Scientist: The target is a DUF6415 family natural product biosynthesis protein: MDTPLGPEVLVGLLAKMHSWQPFDGDALLDDVAAALDDVAPEAEDIGELTARLSRHLVQLVHIAAAVQAERPDECIARLLAWARPLADAELPADRRESVGHVRRIGWAVDGLLERLVETRSLRAAA

The starting binder is an antibody Fv: VH: QVQLVQSGAEVKKPGASVKVSCKAFGYIFLISFIHWVRQAPGQGLEWVGWIYPYSGTTNYAQKFQGRVTMTRDTSISTAYMELSRLRSDDTAVYYCARANPGFPAFDIWGQGTMVTVSS VL: DIQMTQSPSSVSASVGDRVTIACRASESVNGWFNWYQQRPGKAPQLLIYAASLLKSGVPSRFSGSGSGTDFTLTINSLQPEDFATYYCQQTWDLPFTFGGGTKLEIK

Structure prediction before any mutation:
């Protein structure tokens, strides 16, 4: 696809995905942005942010696995291989490691979203 | 085709600022991170920071904190890096790069912008 | 910061040779690790991501291996276009850091 996606198109695609589970695209993208901000999340906030991002990741893993079963995609297979351990991992107690962990979940969430959007991109209406 | 196209070479005096642009083509600009990497003549690669175009959220290497500003204009799929209070050791080629979908590896690079700082 | 130490800093080899380049991280990077090739006067190009996955279009003579702290890039049956500088990179933790580079020269 050669056409850039605007925010409205992205929100529309995320809303179509809600039929799998309740899905809040703005909350997902806002949580990704928070995990990857130049200012690391506060120590008292990082647990809840990690929990929200882990829920987003589990939702996307579920969707990607269902897509994979119907139409195998090698990129999705690789994404699932490293996303599943992140979804299962506990938040490290160390401050630096916990910030790194939440950021890696953020990248995994964004990466699965990107691939799911690309493989389900809107085409011009026929 | 997916590509990143950067603005042209710049010659600046110490103390000035430079703003380099990076226009994206052929992919989803809004949710793909743009990274900036520099390379001084004859030297290796040094990561400067990133911007997430959706929110404008940035992360800068500590070395550049306070002197670098990364911005974007989503309406024209363009990212910017501004480096202020330039010094002679800021002379380098500045690259923008896109992260590979699904993994933070830089799969598409701009052609580079040479910034020369000389008195 | 995670330091990335590449060795050797340069290597001389002939077309057809097998070359290995090593990269060591100062702490575990858990496979969040990439290799780039840079030809003189050009931007770097991604070769291998996630330690061992070839970017689309990269010849199969390139391979990556390793985990934790120790990673290698192997080029089997060296071709004339492979004479370049190679950089490793970790993306496990911020700031992202590159190795110092390995220049591969024709013997």
């Amino acid at each position: 696809m050669d056409t850039p996606l605007g925010p409205e198109v992205l929100v529309g695609l995320l809303a179509k995905m809600h039929s799998w589970q309740p899905f809040d695209g703005d909350a997902l993208l806002d949580d990704v942005a928070a995990a990857l901000d130049d200012v690391a999340p506060e120590a008292e906030d990082i647990g809840e942010l990690t929990a929200r991002l882990s829920r987003h990741l589990v939702q996307l893993v579920h969707i990607a696995a269902a897509v994979q079963a119907e139409r195998p995609d090698e990129c999705i297979a690789r994404l699932l291989a490293w996303a599943r351990p992140l979804a299962d991992a506990e938040l490290p107690a160390d401050r630096r490691e916990s910030v790194g962990h939440v950021r890696r979940i953020g990248w995994a969430v964004d990466g699965l979203l990107e691939r799911l959007v690309e493989t389900r991109s809107l085409r011009a209406a026929a | 085709q997916v590509q990143l196209v950067q603005s042209g070479a710049e010659v600046k005096k110490p103390g000035a600022s430079v703003k380099v642009s990076c226009k994206a083509f052929g992919y989803i600009f809004l949710i793909s991170f743009i990274h900036w990497v520099r390379q001084a003549p004859g030297q290796g690669l040094e990561w400067v920071g990133w911007i997430y175009p959706y929110s404008g959220t940035t992360n800068y290497a500590q070395k550049f904190q306070g002197r670098v500003t990364m911005t974007r204009d989503t309406s024209i799929s363009t990212a910017y890096m501004e480096l202020s209070r330039l010094r002679s050791d800021d002379t380098a080629v500045y690259y923008c790069a896109r992260a590979n979908p699904g993994f933070p590896a830089f799969d598409i690079w701009g052609q580079g912008t040479m910034v020369t700082v000389s008195s | 910061d995670i330091q990335m130490t590449q060795s050797p800093s340069s290597v001389s080899a002939s077309v057809g040779d097998r070359v290995t380049i090593a990269c060591r991280a100062s702490e575990s990077v858990n496979g969040w690790f990439n290799w780039y090739q840079q030809r003189p006067g050009k931007a770097p190009q991604l070769l291998i991501y996630a330690a061992s996955l070839l970017k689309s279009g990269v010849p199969s003579r390139f391979s990556g291996s390793g985990s934790g702290t120790d990673f290698t890039l192997t080029i089997n049956s060296l071709q004339p276009e492979d004479f370049a500088t190679y950089y490793c990179q970790q993306t496990w933790d911020l700031p992202f850091t590159f190795g110092g580079g390995t220049k591969l020269e024709i013997k």

Where do they meet?

Colleague: On a mostly helical surface. The heavy chain covers target L29 to D38 and D110 to V117, the light chain reaches R78, R96 and R104, and both touch W82 and W107. All structures and binding changes here are computed, not measured. Binder residues are labelled heavy or light, and numbering runs sequentially along each chain.

Scientist: Any binding benefit from heavy N59D?

Colleague: None, it's a predicted liability. Heavy N59, in CDR-H2, rests against target D38, and the mutant has no reliable pose. Aspartate keeps the shape but adds a negative charge, which D38 probably repels.

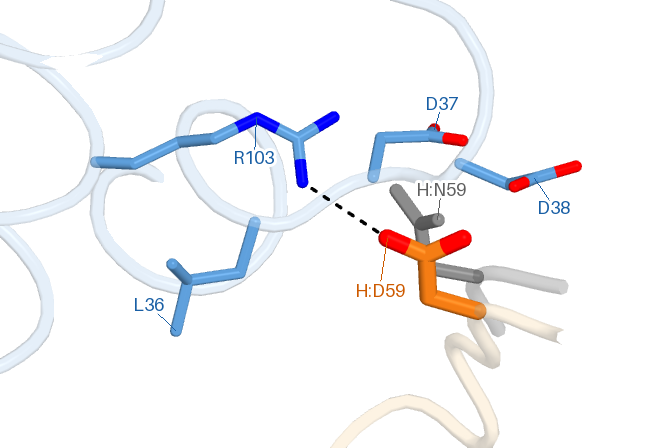
Heavy N59D near target D37, D38 and R103, with the old side chain gray, the new one orange and target residues blue. Only one of the repeated predictions is pictured each time, with dashes for its possible hydrogen bonds; the text follows the consensus of the predictions, so the two can differ.

Scientist: Does light L94D leave affinity intact?

Colleague: No, predicted affinity drops. This CDR-L3 leucine only grazes target R103. An aspartate might seem a natural partner for arginine, but the mutant can't be placed with confidence, so the contacts don't explain the loss.

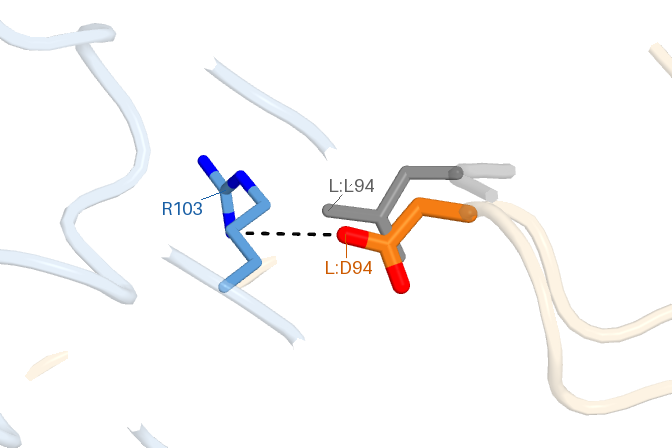
Light L94D beside target R103.

Scientist: What is the expected affinity change for heavy I31Y?

Colleague: A decrease. Heavy I31, in CDR-H1, nestles among target L29, L113 and E114. No dependable pose emerges with tyrosine, whose ring may be too bulky for that space.

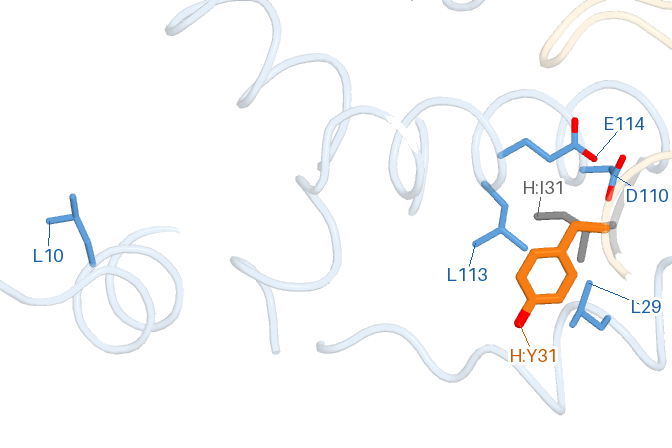
Heavy I31Y among target L29, L113 and E114.

Scientist: Any benefit from heavy I28L/L30F/Y54L with light Y49T?

Colleague: None, predicted binding weakens. In the starting design, heavy I28 touches target L5 and V117, heavy L30 meets P7, and light Y49 brushes R78. Heavy Y54 lies against L29 and hydrogen-bonds to D30, a bond leucine's side chain can't make. That may contribute, but with four swaps and an uncertain pose, none can be singled out.

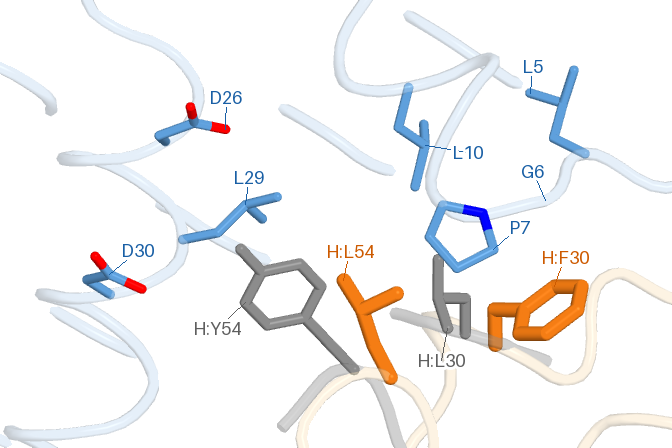
Heavy L30F/Y54L near target P7, L29 and D30.

Scientist: Does affinity survive heavy F33H?

Colleague: No, it's predicted to fall. The CDR-H1 phenylalanine presses against target L36, W107 and D110. The mutant's pose is unresolved, but histidine is plausibly too polar for the leucine and tryptophan there.

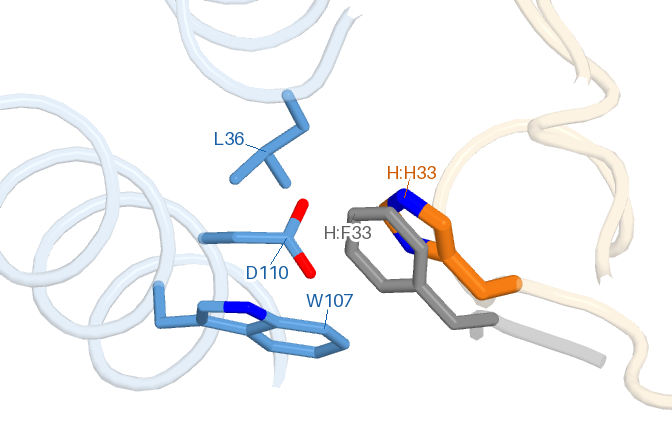
Heavy F33H with target L36, W107 and D110.

Scientist: What change is expected from heavy P101N?

Colleague: A large increase in affinity, making this mutant the running best. The CDR-H3 proline skims target C75, E114 and E118, while asparagine skims C75, L79, G111, E114 and R115. Such faint contacts don't account for the gain. Releasing proline's backbone constraint may let the loop settle better in this sequence.

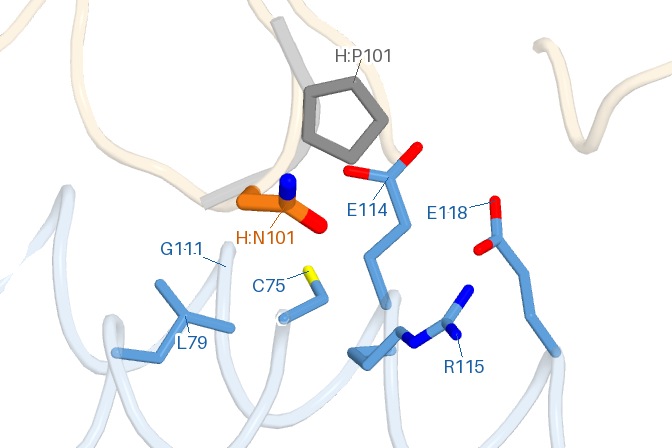
Heavy P101N near target C75, L79, G111 and E114.

Scientist: On that background, any benefit from heavy S32N/T58R/N101G with light W32A?

Colleague: None, the set is a predicted liability. Heavy 32 loses its hydrogen bond to target E114, heavy 58 keeps its backbone bond to D38, and heavy 101 still makes only glancing contacts. Light 32 gives up its packing against R104 and just brushes W82, while light A50 loses contact with W82. Lost packing and bonding could both matter, but their effects aren't separated.

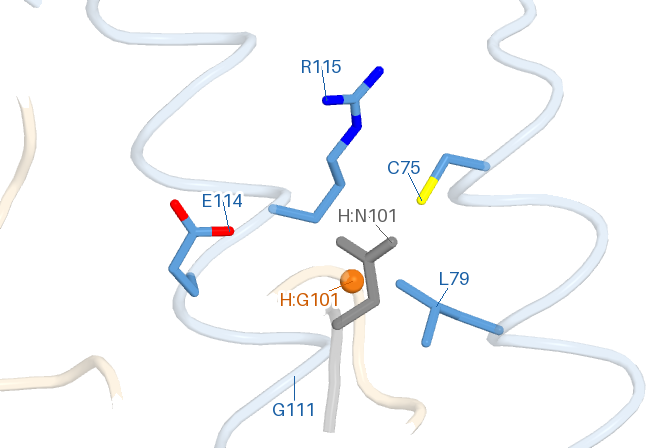
Heavy N101G near target C75, L79 and E114.

Scientist: Does light Y49L leave affinity intact?

Colleague: Yes, predicted affinity holds, though the swap isn't kept. This framework tyrosine leans on target W82 in the running best, whereas leucine finds no lasting contact. That packing seems dispensable.

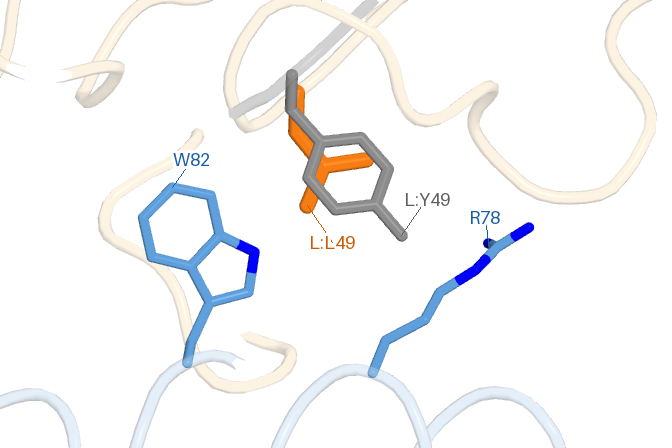
Light Y49L with target R78 and W82.

Scientist: What is the expected affinity change for heavy S32A?

Colleague: None to speak of, so serine stays. Removing its hydroxyl reduces a hydrogen bond with target E114 to a faint touch. Perhaps the bond barely repays the cost of taking both groups out of water.

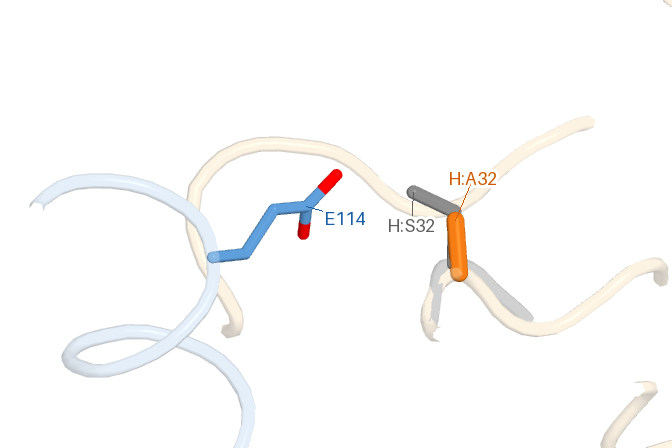
Heavy S32A beside target E114.

Scientist: Any binding benefit from heavy T57N?

Colleague: No predicted benefit, no harm. The CDR-H2 threonine sits against target D37. Asparagine hydrogen-bonds to D37 and the backbone of A33, but heavy Y60 loses its backbone bond to D38. The changes may cancel, and threonine remains.

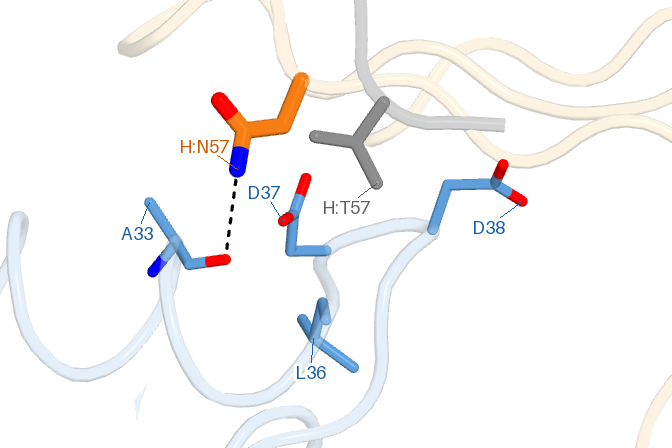
Heavy T57N near target A33, D37 and D38.

Scientist: Does light D93G preserve affinity?

Colleague: No, computed affinity drops. This CDR-L3 aspartate forms salt bridges with target R96 and R103, while glycine holds on to nothing. The bond from heavy Y60 to D38 also goes. Losing the charge pairing is the likeliest cause.

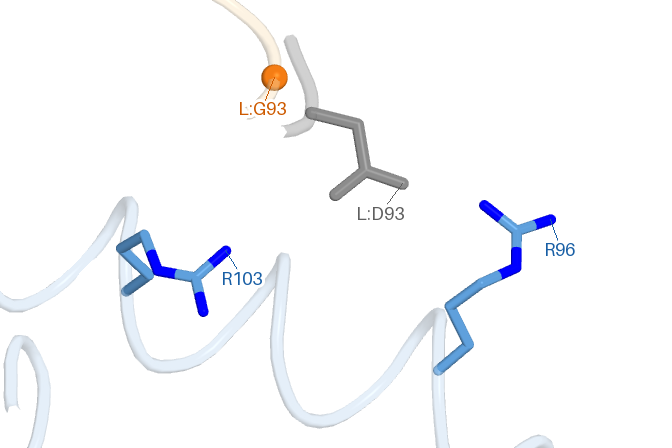
Light D93G with target R96 and R103.

Scientist: What should we expect from heavy S55I?

Colleague: Essentially no change in predicted affinity. The CDR-H2 serine hardly reaches target A33, and isoleucine packs against it. Covering so small a side chain apparently adds little, and the swap isn't carried forward.

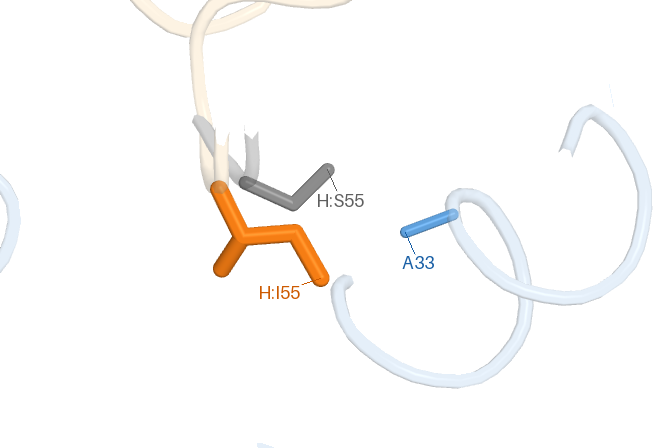
Heavy S55I beside target A33, with the old binder laid onto the new pose.

Scientist: Any benefit from heavy I28T/F33N/Y54R with light D93E?

Colleague: None, it's a severe predicted liability, with no trustworthy pose. Heavy I28 normally covers target V117, heavy F33 covers L36, W107 and D110, and heavy Y54 covers L29 while bonding to D30. All three become more polar, which probably undermines that packing. Light D93E keeps the charge facing R96 and R103 but lengthens its reach. Each swap's share is unknown.

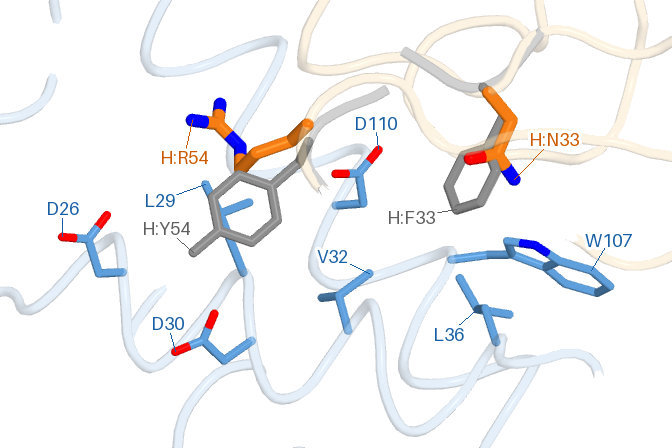
Heavy F33N/Y54R laid onto the earlier design's pose, near target L29, D30, L36 and W107.

Scientist: Does heavy P104Q leave affinity unchanged?

Colleague: No, predicted affinity actually increases, and the swap joins heavy P101N in the running best. Both proline and glutamine lie against target W107, but the pose shifts. Heavy I31 trades E114 for V117, heavy N59 gains a hydrogen bond to D38, and light Y49 meets C75. Meanwhile, heavy I28 leaves V117 and heavy S32 loses its bond to E114. The gain may come from a freer CDR-H3 reseating the binder.

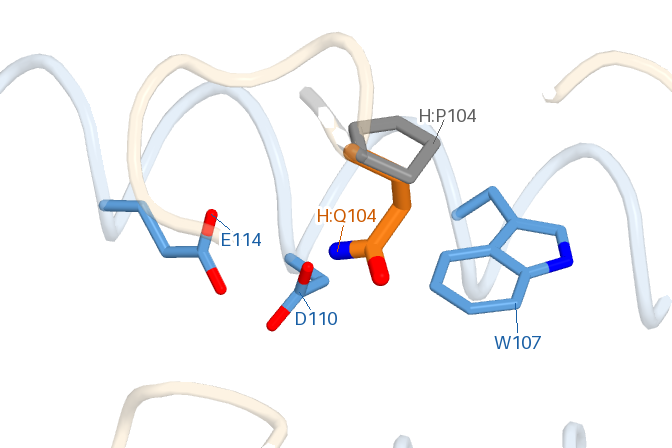
Heavy P104Q near target W107, D110 and E114, with the old binder laid onto the new pose.

Scientist: What is the expected affinity change for heavy I31L/F33L/N101P with light T91V?

Colleague: An increase, so this becomes the running best. Heavy L31 keeps target L29 and exchanges V117 for E114. Heavy L33 retains W107 but lets go of L36 and D110. Proline, restored at heavy 101, now packs against D110, G111 and E114, where asparagine only skimmed the surface. Light V91 brushes W107, while threonine had no steady partner.

The pose moves again. Heavy I28 regains V117, and heavy Y52 picks up L36 and a hydrogen bond to D110. Light Y49 leaves C75, and light A50 and light S52 lose bonds to R78. No single swap earns the credit, though proline's value at heavy 101 may depend on its neighbours.

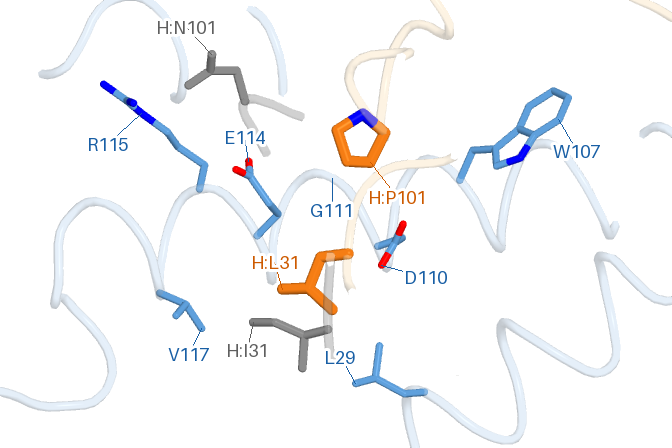
Heavy I31L/N101P near target L29, D110, G111 and E114.

Scientist: Which design is best overall?

Colleague: That one, predicted to bind far better than the start. It differs by heavy I31L/F33L/P104Q and light T91V: VH: QVQLVQSGAEVKKPGASVKVSCKAFGYIFLLSLIHWVRQAPGQGLEWVGWIYPYSGTTNYAQKFQGRVTMTRDTSISTAYMELSRLRSDDTAVYYCARANPGFQAFDIWGQGTMVTVSS VL: DIQMTQSPSSVSASVGDRVTIACRASESVNGWFNWYQQRPGKAPQLLIYAASLLKSGVPSRFSGSGSGTDFTLTINSLQPEDFATYYCQQVWDLPFTFGGGTKLEIK

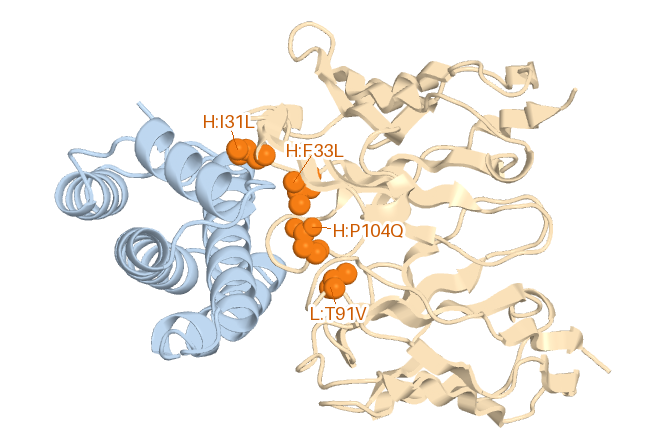
The final complex, with the target pale blue, the binder pale orange and side chains that differ from the start as orange spheres.

Scientist: So what does this target want from a binder?

Colleague: The predictions favor hydrophobic cover over its helices, with matched charges alongside. Target W107 is surrounded by heavy L33, heavy Q104, light W32 and light F96, while heavy F103 and light W32 cover W82. Aromatic heavy W50, Y52 and Y54 line the stretch from target L29 to L36, with the tyrosines bonding to D110 and D30. Most of these positions aren't tested singly.

They also favor aliphatic side chains at heavy 31, nonpolar ones at heavy 33, glutamine over proline at heavy 104, and aspartate at light 93 facing R96 and R103. Heavy 101 takes asparagine or proline depending on context, and heavy 32, 55 and 57 and light 49 show some tolerance. Avoid aspartate at heavy 59 or light 94, tyrosine at heavy 31, and polar replacements at heavy 33.